# Editing a nanobody against a MoaD/ThiS family protein

The target is a MoaD/ThiS family protein from a Gammaproteobacteria bacterium, and the binder is a 121-residue nanobody.

Target sequence: MAVVILQSDFARRHTGGQTTLEVNASDYGSLLAVLDRRYPGLAVSLGVGMAVAIDGEIFPTPLLQAVGPDSEVHFLPVIGGG

Starting nanobody: QVQLVESGGGLVQPGGSLRLSCAASGISFIIIAMGWYRQAPGKQRELVARSLATGRTLYADSVKGRFTISRDNDKSTVYLQMNSLKPEDTAVYYCNILPYSEAYGVLGHSWGQGTQVTVSS

Predicted starting complex, target first:
Amino acid sequence: MAVVILQSDFARRHTGGQTTLEVNASDYGSLLAVLDRRYPGLAVSLGVGMAVAIDGEIFPTPLLQAVGPDSEVHFLPVIGGG
Amino acid sequence: QVQLVESGGGLVQPGGSLRLSCAASGISFIIIAMGWYRQAPGKQRELVARSLATGRTLYADSVKGRFTISRDNDKSTVYLQMNSLKPEDTAVYYCNILPYSEAYGVLGHSWGQGTQVTVSS
């Protein structure tokens, strides 16, 4: 299971305060779909104003980026850009 | 801004060991990843080892079983224990960190100046 890590304020508003979520997915797009099924609307919220780090690398356009069974995915709010 | 201080490089015989260290300091930040890359002459820089926020580690296949990455979160320091060194490990080793600051956002990857590791008879 990949691990999704969210900022505390975001998690409080969108996932009931869960900052760490386990997701079974093989790429970023599938990971968003799983998250959105679990929390309707979450994929939209994660698609705006966020940088995505997968296993310690920032990906500006992560849609087709592979996600492994032990990957760590951070959603990090972007400052200054909205 | 994040500042990196590296140490531990040097000259060693094949089969020997070295321990690299890299201390990160600067503004208050969360460490998303810390790790080591290396670059030999005429080659592209390559990932050697990376420690992720949850403690998960990644290694290049060429160093698995010989190198061990570890970190001290209280000191914001990452270490690379390099055992059973081979001439092929000769390179400049660079510390790398991906910080995140709630006040300043994503700061991008920060790199050290590099430390030379030479494995030669």

The site combines acidic target residues (D55, E57, D70, E72) with a less polar patch (I58, H74, L76, P77). Numbering is sequential along each chain, without an antibody scheme.

All interfaces here are computer models, and all binding effects are predicted from them. Each variant is compared with the parent, the best design so far.

## 1. Y100I

Binder Y100, in CDR3, rests against target L76 and P77. The edit is classed as affinity-reducing in the prediction. No reliable pose emerges; isoleucine may be too small to replace the ring.

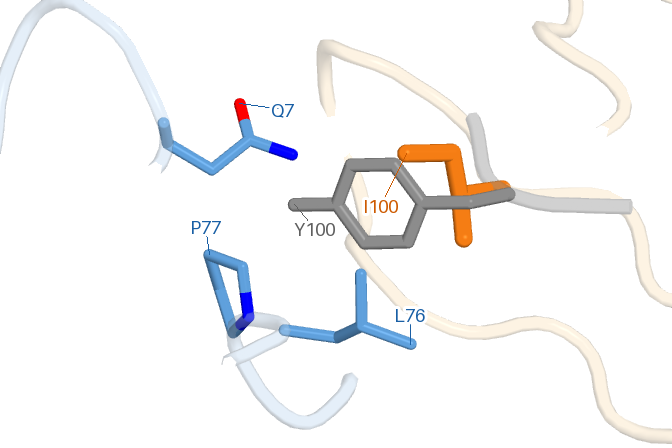
Y100I near target Q7, L76 and P77, with the old side chain gray, the new one orange and target residues blue. Throughout, dashed lines are the polar contacts of just the one model drawn; the text follows the consensus of the predictions, so the two can differ.

## 2. L52F

Binder L52, in CDR2, lies against target D55 and E72. Against the parent, L52F loses heavily on predicted affinity. The model finds no convincing pose, perhaps because a rigid ring crowds this space.

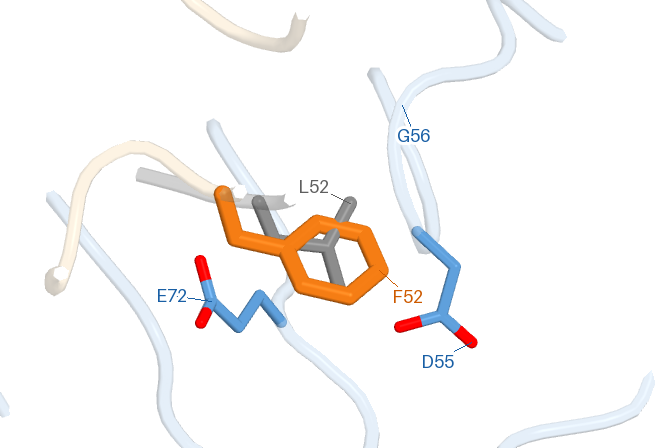
L52F near target D55, G56 and E72.

## 3. L98A

Binder L98, in CDR3, covers target G56 and I58. The bottom line is poorer predicted binding. Alanine only grazes G56, and binder H109 loses its hydrogen bond to that residue's backbone. Leucine's length probably fills a gap.

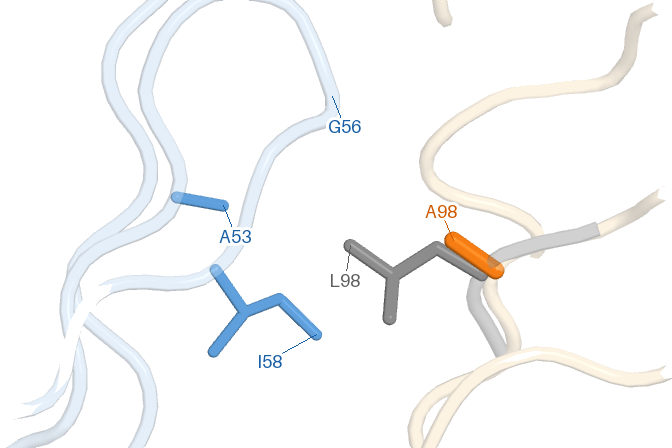
L98A near target A53, G56 and I58.

## 4. A53K

Binder A53, in CDR2, hydrogen-bonds to target E72 through its backbone. With A53K, modelled affinity increases, making this the new parent.

Lysine keeps that bond and reaches target H74, while binder Y100 gains a hydrogen bond to the backbone of target P77. No new salt bridge appears, so reach probably matters more than charge.

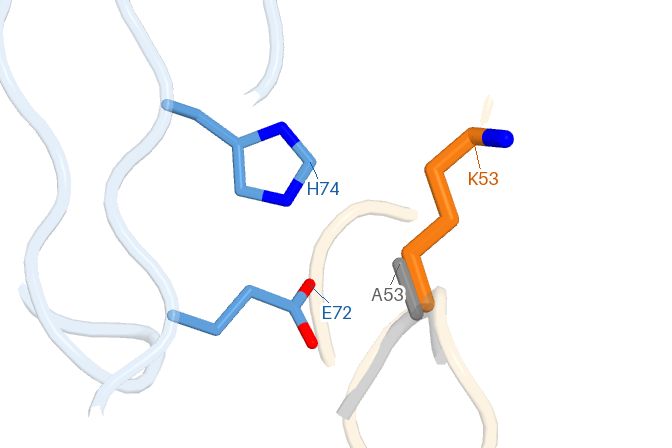
A53K near target E72 and H74.

## 5. R50D

Binder R50, in CDR2, forms a salt bridge with target E57, hydrogen-bonds to the D55 backbone and contacts G56. Introducing R50D sharply lowers predicted affinity. No dependable pose remains, plausibly because the acidic loop repels aspartate.

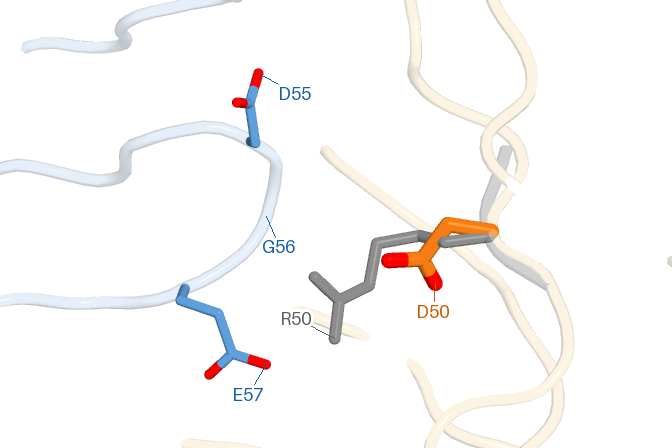
R50D, laid onto the parent's pose, near target D55, G56 and E57.

## 6. L52I and T54Y

In the binder's CDR2, L52 touches target D55 and E72, and T54 hydrogen-bonds to E72 through both backbone and side chain. For this variant, predicted affinity falls.

Isoleucine keeps leucine's partners. Tyrosine reaches target I5 but loses the side-chain bond to E72. Neighboring contacts rearrange: binder R56 gains a salt bridge with target D55, while binder K53 and Y37 lose hydrogen bonds. Either edit could be responsible.

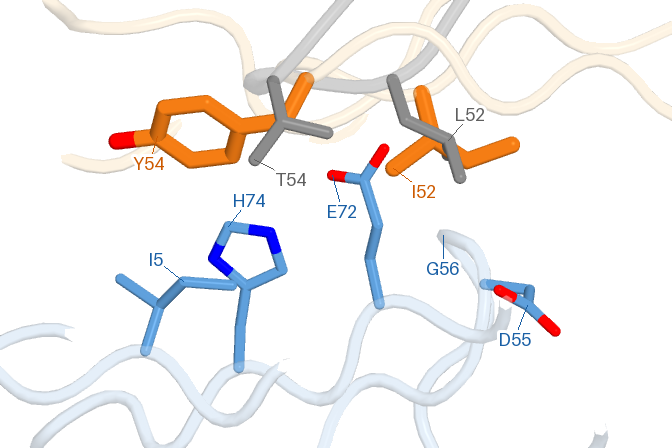
T54Y and L52I near target I5, D55, E72 and H74.

## 7. L52F

The edit returns on the K53-bearing parent, where binder L52 still meets target D55 and E72. It is predicted to be strongly affinity-reducing. Again no reliable pose forms, suggesting that the neighboring lysine makes no room for a ring.

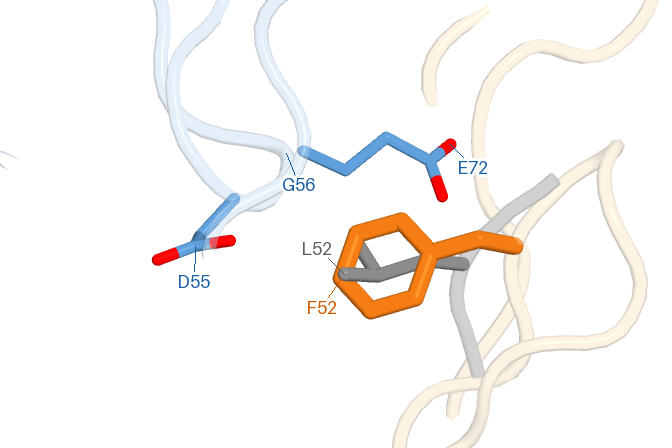
L52F near target D55, G56 and E72.

## 8. A33L

Binder A33, in CDR1, just brushes target G56. The variant loses to the parent by a wide predicted margin and cannot be placed with confidence. A light contact need not mean spare room: leucine probably does not fit.

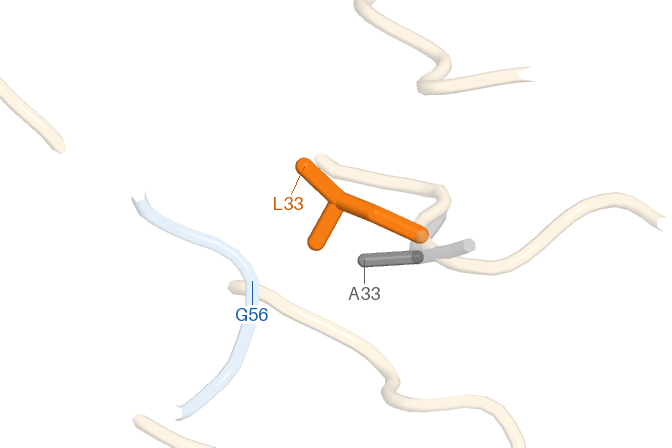
A33L near target G56.

## 9. K53A and H109N

Binder K53 contacts target H74 and E72, while binder H109, in CDR3, hydrogen-bonds to target E57 and the G56 backbone. The net result is weaker modelled binding.

Alanine gives up H74, asparagine keeps neither of histidine's bonds, and binder Y100 loses its bond to target P77. Undoing A53K probably accounts for some of the loss; H109N's share is unknown.

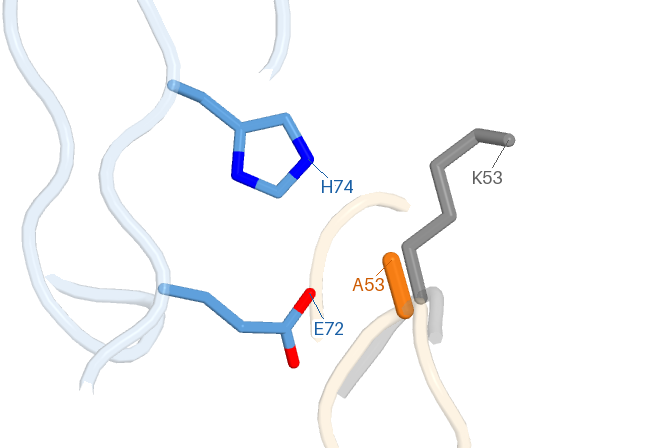
K53A near target E72 and H74.

## 10. R56M

Binder R56, in CDR2, leans on target D70 and hydrogen-bonds to its backbone. Predicted affinity decreases greatly relative to the parent. Methionine still touches D70 but cannot donate that bond. Losing it, along with a positive charge near acidic residues, is the likely cause.

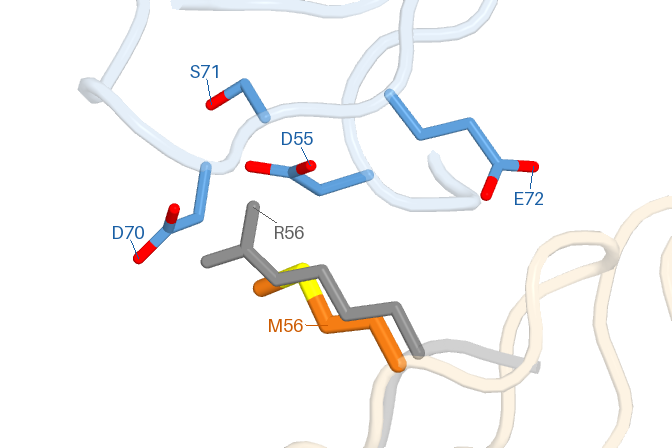
R56M near target D55, D70, S71 and E72.

## 11. L58K and V106G

Binder L58, in CDR2, touches target D55, and binder V106, in CDR3, touches target I58 and L76. Introducing both edits raises predicted affinity, and both are carried forward.

Lysine adds a salt bridge with D55. Glycine only skims target I79, but binder L107 takes over valine's hydrophobic partners. Either the charge pairing or the repacking could explain the gain.

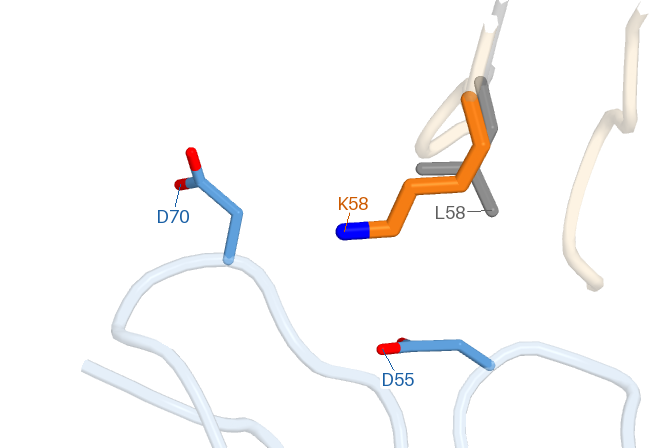
L58K near target D55 and D70.

## 12. Y100W and S101L

In the binder's CDR3, Y100 now contacts target L76 and I79 and hydrogen-bonds to the P77 backbone, while S101 grazes I79. Computed affinity falls steeply.

Tryptophan touches target Q7, L76 and P77 without the hydrogen bond, and leucine finds no lasting partner. Tyrosine's hydroxyl may be missed, though neither edit is tested alone.

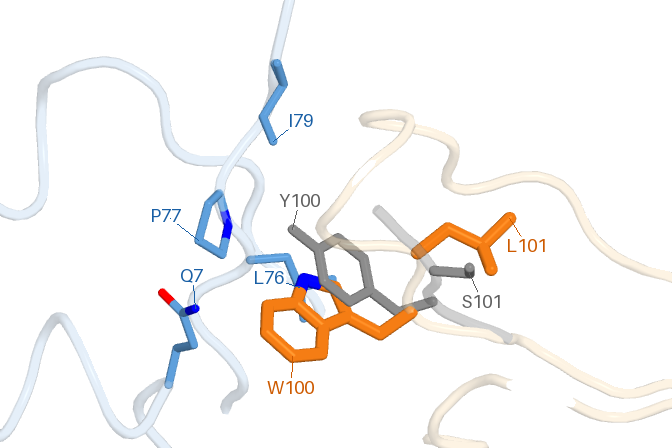
Y100W and S101L near target Q7, L76, P77 and I79.

## 13. R56S and S101G

Binder R56 now touches target V3 and still bonds to the D70 backbone; binder S101 lightly meets target I79. The pair is predicted to be strongly affinity-reducing, with no trustworthy pose. Given R56M, losing arginine is the likelier cause, but glycine may contribute.

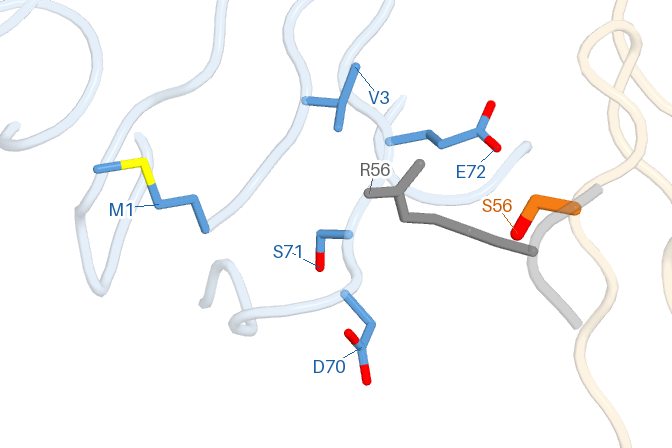
R56S near target M1, V3, D70 and E72.

## 14. T54R

Binder T54 holds target E72 through backbone and side-chain hydrogen bonds. Against the parent, T54R loses on predicted affinity.

Arginine reaches target V3 and I5 but forms no salt bridge with E72. Threonine's side-chain bond disappears, as does the backbone bond from binder K53. A well-placed hydroxyl seems to be worth more here than a positive charge.

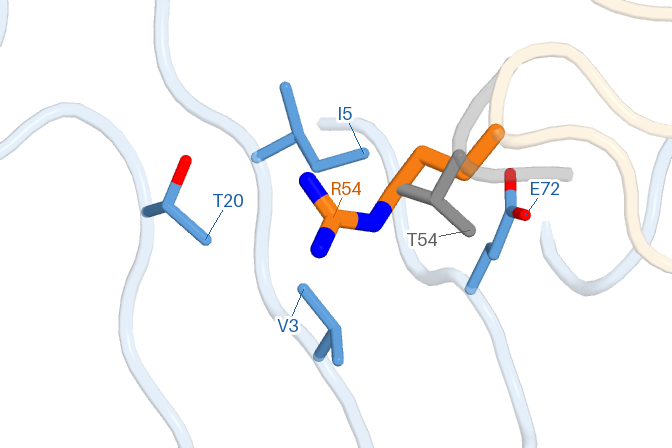
T54R near target V3, I5, T20 and E72.

## 15. K53L and G105R

Binder K53 contacts target E72 and H74, while binder G105, in CDR3, scarcely reaches target I79. The bottom line is improved predicted binding, so this becomes the parent.

Leucine preserves lysine's contacts, suggesting that position 53 needs no charge. Arginine lies along target P77, V78 and I79 and makes a backbone-to-backbone hydrogen bond with I79. That added surface may explain the gain, although the edits are not separated.

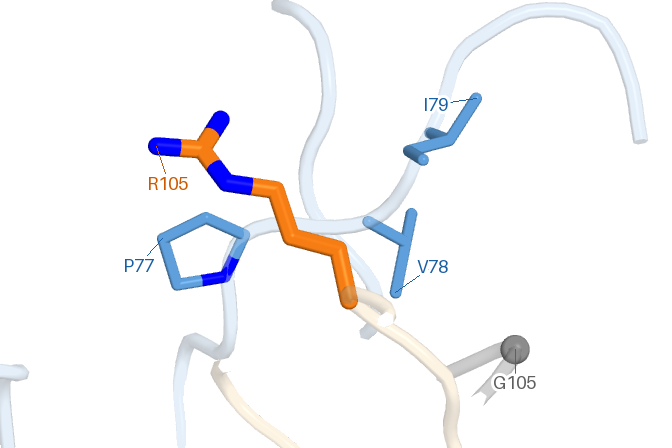
G105R, with the old binder laid onto the new pose, near target P77, V78 and I79.

## 16. P99G

Binder P99, in CDR3, has no persistent target contact. With P99G, modelled affinity increases, and the edit is kept.

Glycine has none either, but binder Y100 now reaches target Q7, while binder R50 loses its salt bridge with target E57. These contacts do not clearly explain the gain; a more flexible loop may settle better.

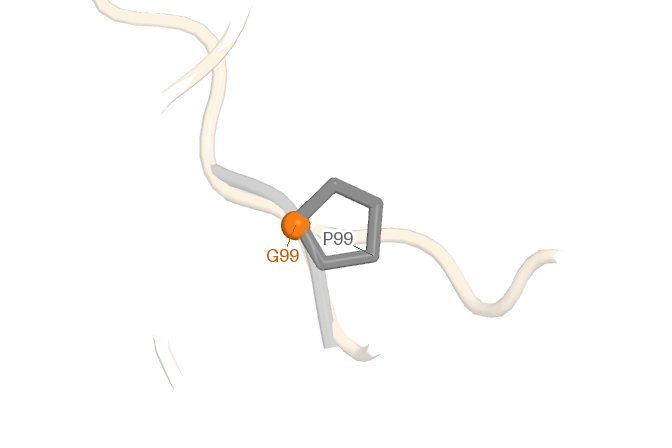
P99G, with no target residue close enough to be drawn.

## 17. I32S and R105F

Binder I32, in CDR1, sits against target H74 and L76, and binder R105 runs along target P77 to I79. Introducing these edits greatly lowers predicted affinity and leaves no credible pose. Serine removes hydrophobic bulk and phenylalanine replaces a flexible chain with a stiff ring; either could be to blame.

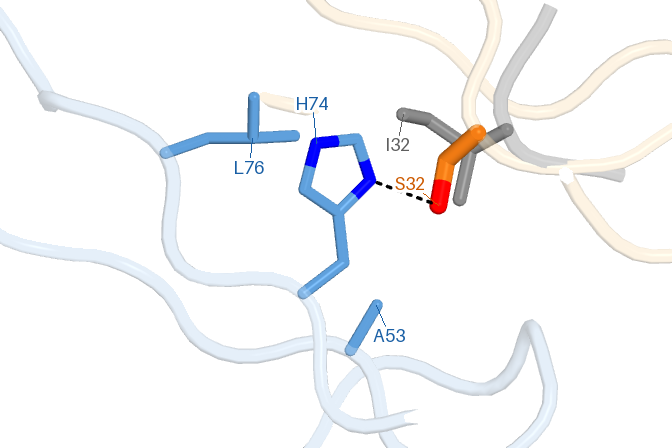
I32S near target A53, H74 and L76.

## 18. T54V

Binder T54 still makes its backbone and side-chain bonds to target E72. For T54V, predicted affinity falls sharply.

Valine keeps the backbone bond and touches target I5, and binder R56 gains bonds to the backbones of target M1 and P69. Valine is nearly threonine's shape, so the missing hydroxyl is the likely cause, consistent with T54Y and T54R.

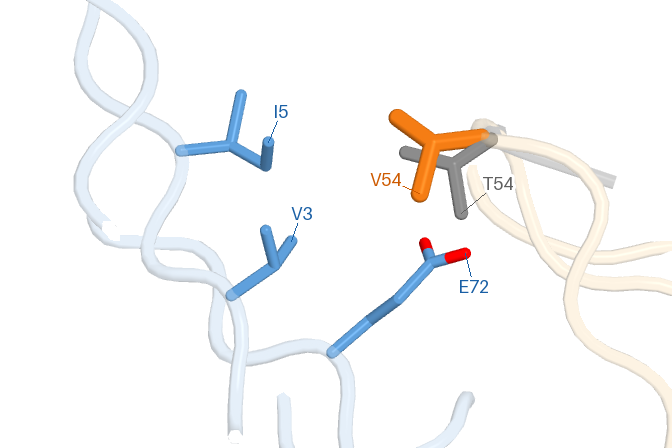
T54V near target V3, I5 and E72.

## What this target wants from a binder

The best design is variant 16, carrying A53L, L58K, P99G, G105R and V106G relative to the start. It has a confidently modelled interface and far better predicted binding.

Final nanobody: QVQLVESGGGLVQPGGSLRLSCAASGISFIIIAMGWYRQAPGKQRELVARSLLTGRTKYADSVKGRFTISRDNDKSTVYLQMNSLKPEDTAVYYCNILGYSEAYRGLGHSWGQGTQVTVSS

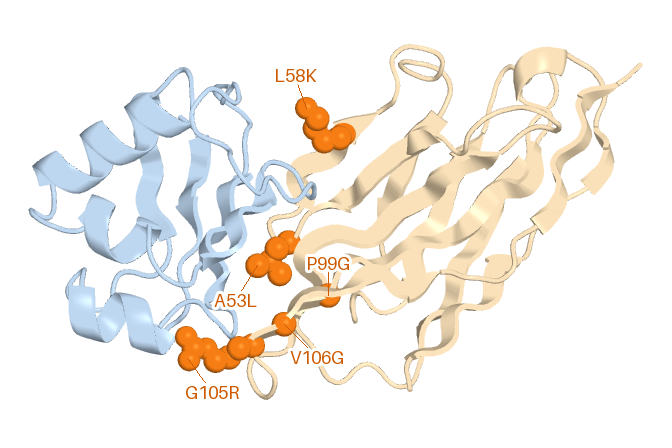
The final complex, with the target pale blue, the binder pale orange and side chains that differ from the start as orange spheres.

On the acidic side, the predictions favor binder arginines at 50 and 56, which bond to the backbones of target D55 and D70, and threonine at 54 for target E72. Binder L52 fits between D55 and E72, and position 53 benefits from a side chain long enough to reach target H74. Binder K58 pairs with D55, though its benefit is not isolated.

On the less polar side, the favored design places binder I32, L98 and L107 over target I58, H74 and L76, with binder Y100 bonding to the P77 backbone. Glycine is preferred to proline at binder position 99. Binder R105 and G106 also belong to the best design, but each arrives with another edit.

The predictions argue against an acid at binder position 50, a ring at 52, extra bulk at 33, shortening L98, and replacing T54, R56 or Y100. Extra contacts do not appear to compensate for losing a well-placed hydrogen bond to target E72.